Biochemist: A glutamate near the C-terminus of our target, acyl carrier protein from Gammaproteobacteria, sits between two loops of a nanobody.

The target sequence is: MNSYEQSYQQTLQQLKEKLIELFELEEAELVADARLYQDLDIDSIDTVDLMVELKKHIGKDLSPKLFKDARTIDDVVKIIVEI

The starting nanobody is: QVQLVESGGGLVQAGGSLRLSCAVSGRTFSFPTMGWFRQAPGKEREFVAGIGLNGVTTYVADSAKGRFTISRDNAKNSVYLQMDSLKPEDTALYYCAASETAALFRAGDEDKYDYWGQGTQVTVSS

Modelled complex:
């Protein structure tokens, strides 16, 4: 597994753990193409809360504006990896 | 006022190399996404390459893969396009573009870029 794939998978795991913790979601719902709002009922306010919690573990600047165009779990992970 | 100024274009023979530069002024902090686009006469503008804030995550269009390399120097607020093995079909006006958001996963979507340079001409003769 190359460096990008390792970063992607680590980030995905961290995101899934927080989604379960904060929003009482089931792991089976947390597929990469799951849409945050339409599939998981996570709105823009929820996304801010999520980023605040993720920042404690990831140590990157997770400013909400960076995620303006994120619609799925996969989108969020890709954004985190590229910043 | 944010400005993007491209340089390094010119006339080169096929098989040659050029390095384009894009200097960003009017902003202290680096943009999360920088990209290069090009437009040949009579064609729509197309994506060439993009780079994320970390300076490591990149995406290069299929037509340029293996020949073009994008890089950035955040301390100089600059982005570069190294173009090797140039072909006549690479002849185009090359634009630098910048996004306020982390748009690399959609680097080809022009609507994701907030600022654009005026372009630098690259002409590849056979």
């Amino acid at each position: 597994m190359n460096s990008y794939e390792q970063s992607y998978q680590q980030t995905l795991q961290q995101l899934k753990e927080k989604l379960i913790e904060l929003f009482e979601l089931e792991e089976a719902e947390l597929v990469a193409d799951a849409r945050l709002y339409q599939d998981l009922d996570i709105d823009s306010i929820d996304t801010v809360d999520l980023m605040v919690e993720l920042k404690k573990h990831i140590g990157k600047d997770l400013s909400p504006k960076l995620f303006k165009d994120a619609r799925t779990i996969d989108d969020v992970v890709k954004i985190i990896v590229e910043i | 006022q944010v400005q993007l100024v491209e340089s390094g274009g010119g006339l080169v023979q096929a098989g040659g190399s050029l390095r384009l530069s894009c200097a960003v002024s009017g902003r202290t902090f680096s943009f999360p996404t920088m990209g290069w686009f090009r437009q040949a006469p009579g064609k729509e503008r197309e994506f060439v390459a993009g780079i994320g804030l970390n300076g490591v995550t990149t995406y290069v269009a299929d037509s340029a893969k293996g020949r073009f390399t994008i890089s950035r120097d955040n301390a100089k607020n600059s982005v570069y396009l190294q173009m090797d093995s140039l072909k006549p079909e690479d002849t185009a006006l090359y634009y630098c573009a910048a996004s306020e958001t982390a748009a690399l996963f959609r680097a080809g979507d022009e609507d994701k870029y907030d600022y654009w340079g005026q372009g630098t001409q690259v002409t590849v003769s056979s």

Structural biologist: That is target Glu82, which meets the binder's CDR2 and CDR3. Numbering runs sequentially along each chain, without an antibody scheme. All the structures and binding effects I describe are computed, not measured in a laboratory.

Biochemist: Each substitution goes into the best binder so far, the incumbent. How does Gly52→Asn in CDR2 bind?

Structural biologist: More weakly than the starting design, by prediction. Gly52 only grazes target Glu82, and with asparagine no reliable pose emerges. There may be too little room for that side chain.

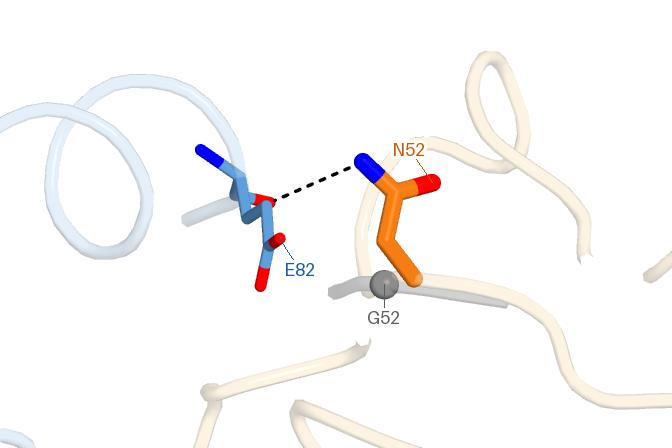
Gly52→Asn beside target Glu82, with the old side chain in gray, the new in orange and the target in blue. These views use one predicted model apiece and draw its polar contacts as dashes; some don't hold up in repeat predictions, and the text doesn't count them.

Biochemist: What does Phe105→Trp in CDR3 do to affinity?

Structural biologist: Predicted affinity rises sharply, making this the incumbent. Both rings lie against target Asp75, Lys78 and Ile79, and the larger indole may cover that patch better. Binder Ala102 gains packing and a backbone hydrogen bond with target Leu66, and the Ala103 backbone bonds to Glu82. However, binder Leu104 stops packing against Glu82, and Lys112 loses its salt bridge to target Asp69.

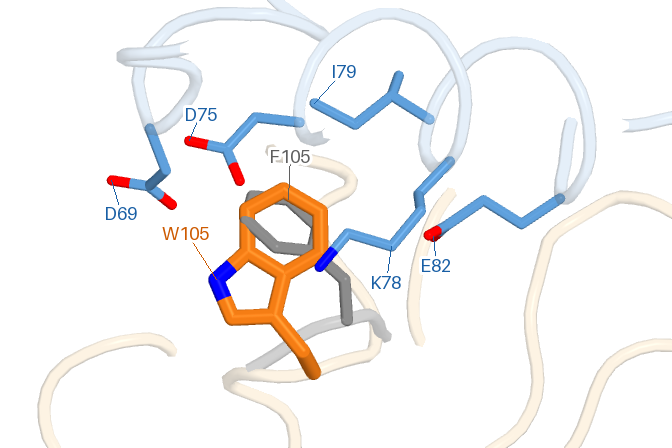
Phe105→Trp with target Asp69, Asp75, Lys78, Ile79 and Glu82.

Biochemist: What is the outcome of Ala103→Gly in CDR3?

Structural biologist: A predicted improvement, so it is carried forward. The position gives up packing against target Asp69 and Ile79 but keeps its backbone bond to Glu82. Losing the methyl may let the loop settle closer: binder Trp105 now reaches target Asp69 and Ala70, and Leu104 rests against Glu82 again.

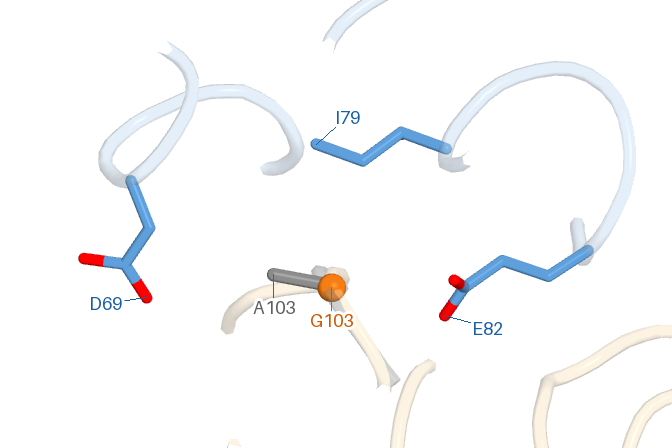
Ala103→Gly with target Asp69, Ile79 and Glu82.

Biochemist: How about Gly52→Arg in CDR2, with Trp105→Met and Lys112→Glu in CDR3?

Structural biologist: That variant is expected to fall far short of the incumbent, and has no dependable pose. Arginine may crowd target Glu82, methionine removes the ring over Ile79, and glutamate could repel Asp69, with which the incumbent's Lys112 pairs. Their effects cannot be separated.

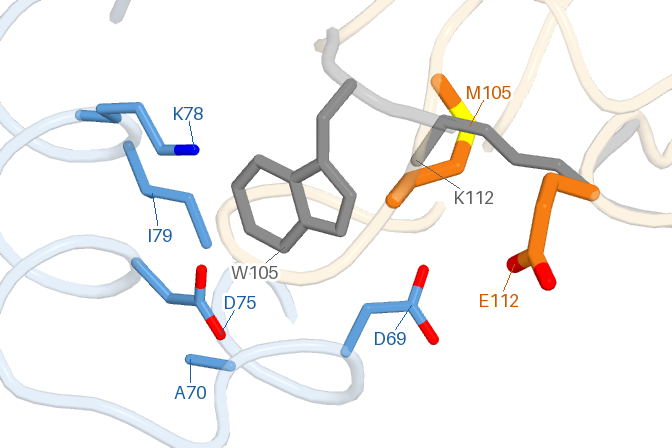
Trp105→Met and Lys112→Glu, overlaid on the earlier pose, with target Asp69, Ala70, Asp75, Lys78 and Ile79.

Biochemist: How does it bind with Leu53→Val and Asn54→Tyr in CDR2, plus Glu100→Tyr in CDR3?

Structural biologist: Much more weakly in the prediction, which cannot place it confidently. In the incumbent, Leu53 touches target Ile83, Asn54 bonds to the backbone of target Val81, and both make backbone bonds with Glu82. Binder Glu100 forms a salt bridge with target Lys65. Disturbing any of these could be responsible.

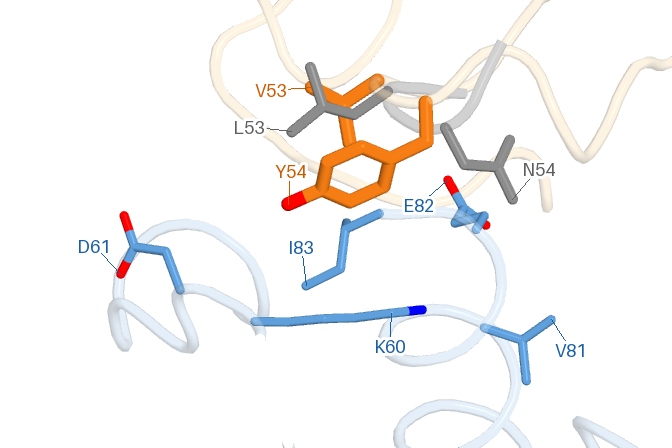
Asn54→Tyr and Leu53→Val, overlaid on the earlier pose, with target Lys60, Asp61, Val81, Glu82 and Ile83.

Biochemist: How does affinity respond to Gly52→Glu?

Structural biologist: Predicted affinity falls. The new side chain reaches target Glu82, bringing like charges together. Binder Gly103 and Leu104 lose their backbone bonds to Glu82, and Asn54 its bond to target Val81. Repulsion probably adds to a size problem, since neutral asparagine also fares poorly.

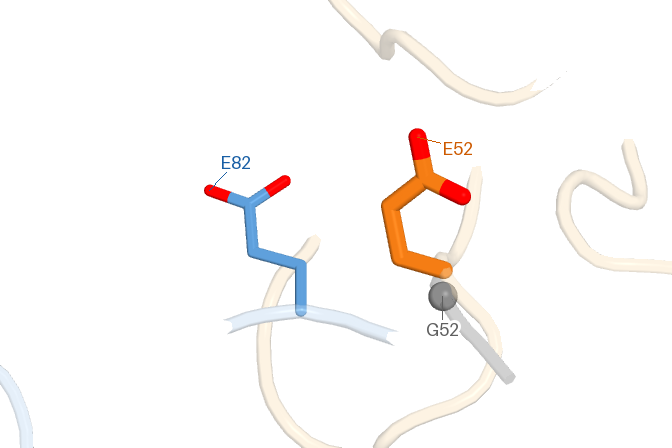
Gly52→Glu beside target Glu82.

Biochemist: What comes of Leu104→Asp in CDR3?

Structural biologist: A large reduction in predicted binding, with no trustworthy pose. Leucine lies against target Glu82 while its backbone bonds to it. Aspartate would replace that nonpolar cover with a negative charge, which Glu82 plausibly repels.

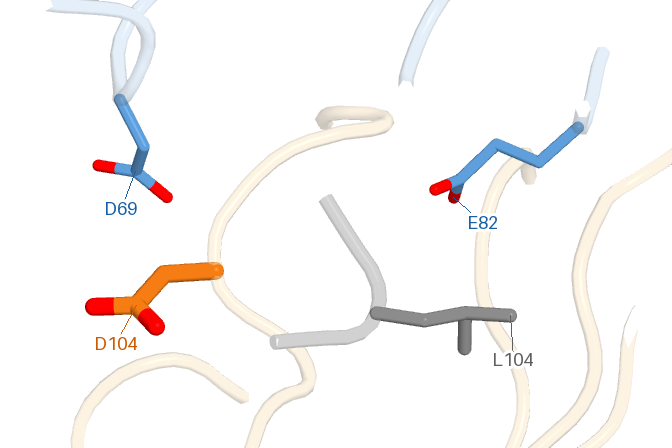
Leu104→Asp, overlaid on the earlier pose, with target Asp69 and Glu82.

Biochemist: How does Thr101→Pro in CDR3 compare with the incumbent?

Structural biologist: It is predicted to underperform badly. Threonine touches target Lys68 and hydrogen-bonds to Asp69, whereas proline holds no stable contact. The binder shifts, and its Glu100 loses both packing and the salt bridge with target Lys65. Proline's constrained backbone may distort the loop.

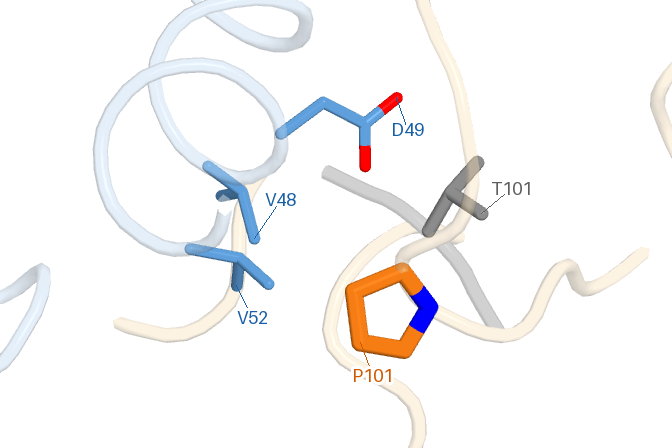
Thr101→Pro, with the old binder overlaid on the new pose, near target Val48, Asp49 and Val52.

Biochemist: How does a variant combining Gly52→Ala, Thr101→Ala and Trp105→Phe bind?

Structural biologist: More tightly, as modelled, and it becomes the incumbent. Ala52 nestles against target Glu82. Ala101 gives up the hydrogen bond to Asp69 and merely brushes the target, while Phe105 keeps tryptophan's partners except Ala70. Binder Leu53 loses its backbone bond to Glu82, and Glu100 its packing against target Lys65. The methyl at 52 may fill a small gap, but no single substitution can be credited, and these mostly lost contacts hardly explain the gain.

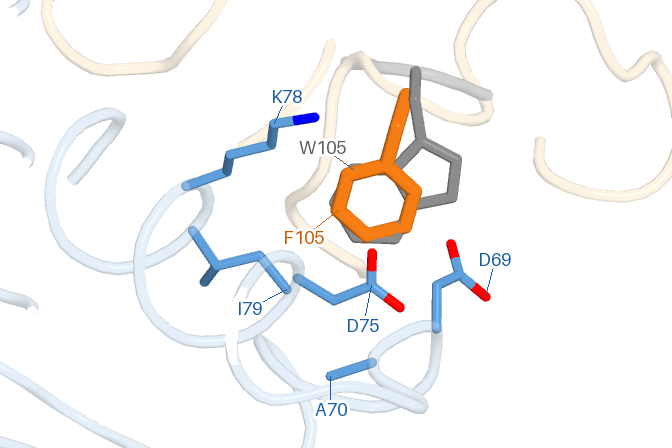
Trp105→Phe with target Asp69, Ala70, Asp75, Lys78 and Ile79.

Biochemist: What happens to affinity with Ala102→Lys in CDR3?

Structural biologist: Predicted affinity drops steeply, and no convincing pose remains. Alanine fits against target Leu66 and Ile79, with a backbone bond to Leu66. A long, charged side chain probably cannot fit this close, hydrophobic spot.

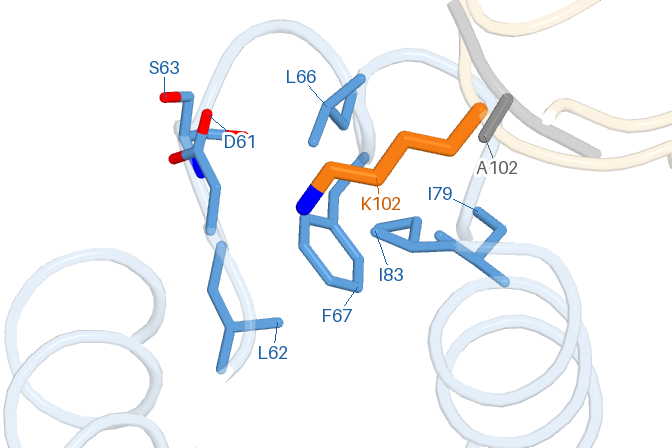
Ala102→Lys, overlaid on the earlier pose, with target residues including Leu62, Leu66, Phe67 and Ile79.

Biochemist: And the outcome of Phe105→Leu?

Structural biologist: A large predicted reduction. The ring's contacts with target Asp69, Asp75, Lys78 and Ile79 vanish as the binder moves and leucine meets Glu82. New contacts form with target Tyr4 and Glu5, but binder Pro32 in CDR1 leaves Leu66, and Asn54 loses its bonds to Val81 and Glu82. Hydrophobicity alone seems insufficient at 105.

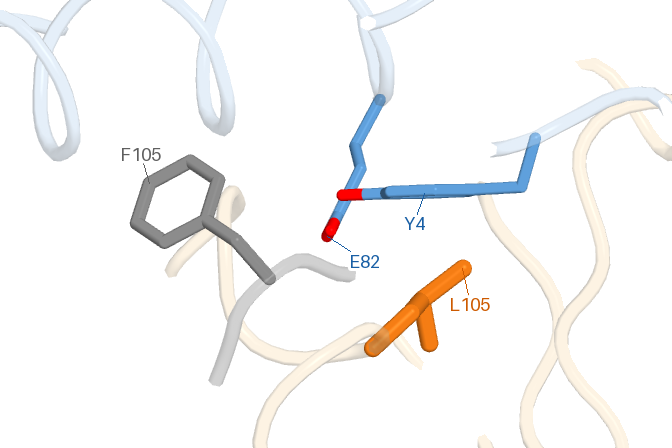
Phe105→Leu, with the old binder overlaid on the new pose, near target Tyr4 and Glu82.

Biochemist: How do you rate Asn54→Asp?

Structural biologist: It is expected to trail the incumbent by a wide margin. Packing and the backbone bond with target Glu82 survive, but aspartate lacks the amide to donate a hydrogen bond to the Val81 backbone. Its charge may also unsettle Glu82, which loses its contact with binder Ala52 and its bonds to Gly103 and Leu104.

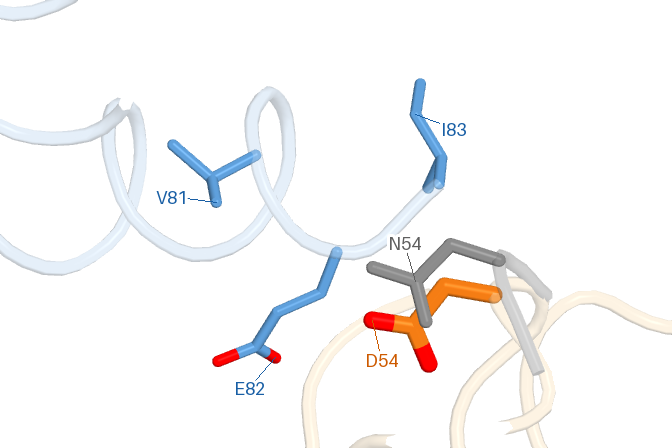
Asn54→Asp with target Val81, Glu82 and Ile83.

Biochemist: How does it bind with Phe105→Arg, Ala107→Val and Lys112→Arg, all in CDR3?

Structural biologist: Far more weakly, by prediction. Arg105 trades the ring's packing for a salt bridge with target Asp69, but sits near the like charge of target Arg71. Position 107 has no lasting contact either way, and Arg112 preserves the bridge to Asp69. Binder Asn54 loses its bond to Val81, and Gly103 and Leu104 theirs to Glu82. I suspect the missing ring, though this variant does not isolate it.

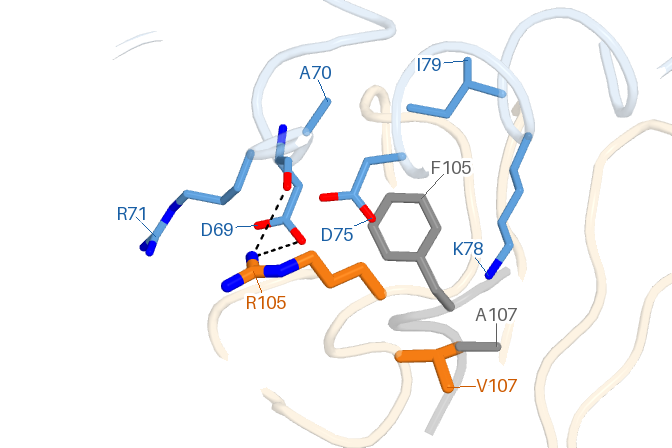
Phe105→Arg and Ala107→Val with target Asp69, Ala70, Arg71, Asp75, Lys78 and Ile79.

Biochemist: How does Phe105→His affect affinity?

Structural biologist: Predicted affinity falls a long way. Histidine bonds to the backbone of target Asp69 and still touches Asp69 and Asp75, but no longer Lys78 or Ile79. A smaller, more polar ring apparently cannot replace that nonpolar packing.

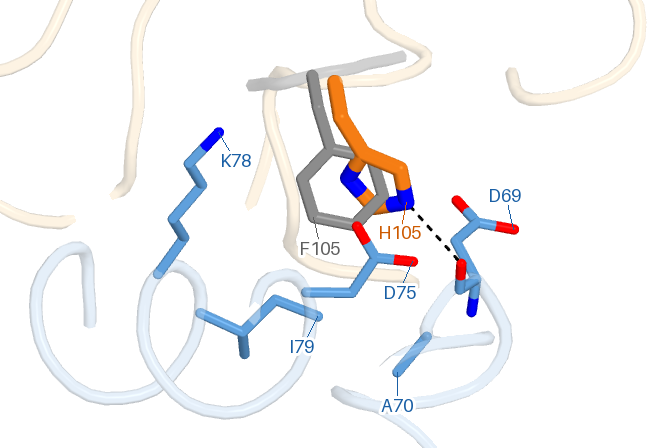
Phe105→His with target Asp69, Ala70, Asp75, Lys78 and Ile79.

Biochemist: What results from Phe105→Asp?

Structural biologist: A large reduction in computed binding. Aspartate forms a salt bridge with target Lys78, but sits near negatively charged Asp75 and loses the ring's packing. The bonds from binder Asn54 to Val81, and from Gly103 and Leu104 to Glu82, also go. The ion pair seems poor compensation.

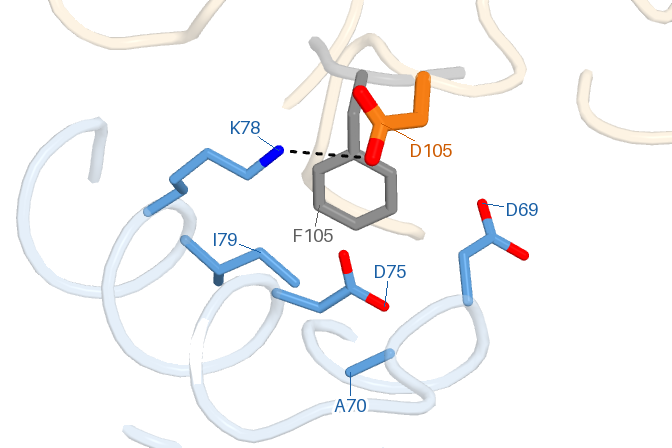
Phe105→Asp with target Asp69, Ala70, Asp75, Lys78 and Ile79.

Biochemist: How does Ala52→Tyr compare?

Structural biologist: It is predicted to do far worse than the incumbent, with no credible pose. Alanine already touches target Glu82, so tyrosine probably overfills the space, consistent with the other larger residues tried here.

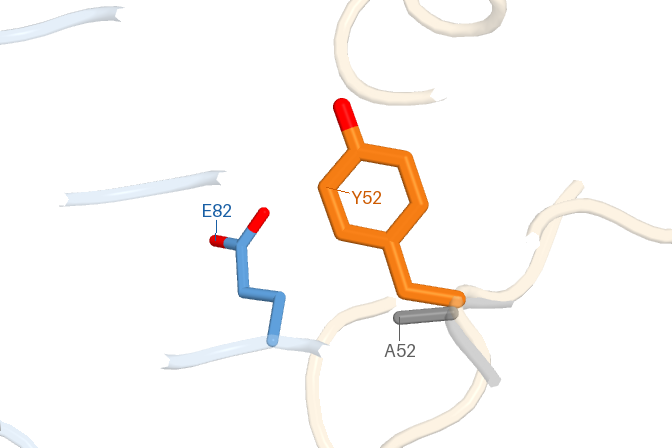
Ala52→Tyr, overlaid on the earlier pose, beside target Glu82.

Biochemist: How does Arg106→Tyr in CDR3 bind?

Structural biologist: Much more weakly, as modelled. Arginine lies against target Asp69 and forms a salt bridge with it. Tyrosine still touches Asp69 and adds packing and a hydrogen bond with target Arg71, but these apparently cannot replace the charge pairing.

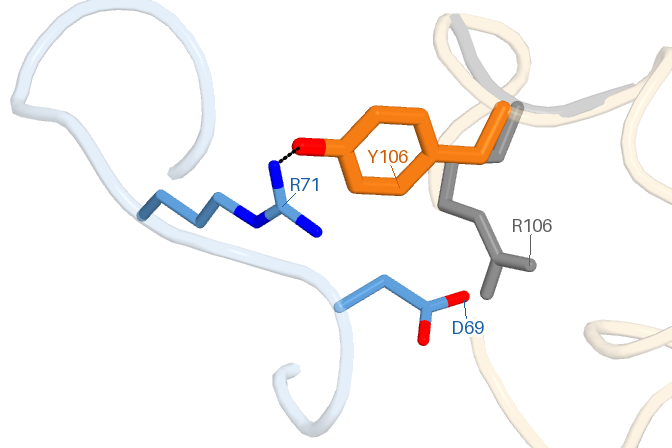
Arg106→Tyr with target Asp69 and Arg71.

Biochemist: Which design is best overall?

Structural biologist: The one carrying Gly52→Ala, Thr101→Ala and Ala103→Gly, with position 105 back at phenylalanine. It is predicted to bind far better than the start, through a confidently modelled interface.

Its sequence is: QVQLVESGGGLVQAGGSLRLSCAVSGRTFSFPTMGWFRQAPGKEREFVAGIALNGVTTYVADSAKGRFTISRDNAKNSVYLQMDSLKPEDTALYYCAASEAAGLFRAGDEDKYDYWGQGTQVTVSS

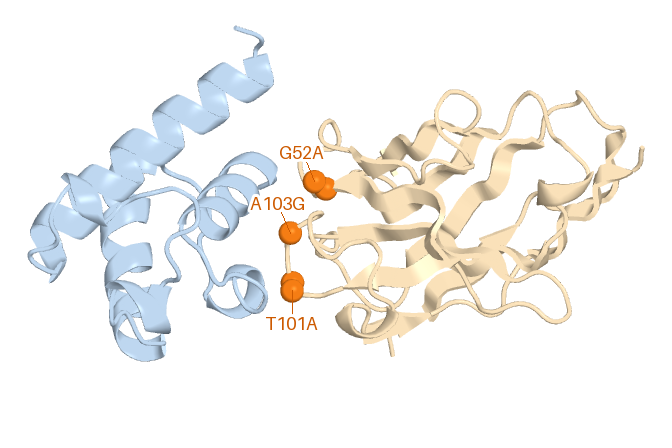
The whole final complex, with the target pale blue, the binder pale orange and side chains that differ from the start as orange spheres.

Biochemist: So what does this target want from a binder?

Structural biologist: The predictions favor a snug, uncharged setting for target Glu82: backbone bonds from binder Gly103 and Leu104, with Asn54 also bonding to target Val81. They favor small residues at binder positions 52, 102 and 103, and phenylalanine or tryptophan at 105, against target Asp75, Lys78 and Ile79. Target Asp69 is best met by positive charge from Arg106, with Lys112 alongside, although that lysine is never varied alone.

They disfavor acidic side chains at binder positions 52, 54, 104 and 105, bulk at 52, lysine at 102, proline at 101, and leucine or histidine in place of the broad aromatic ring at 105.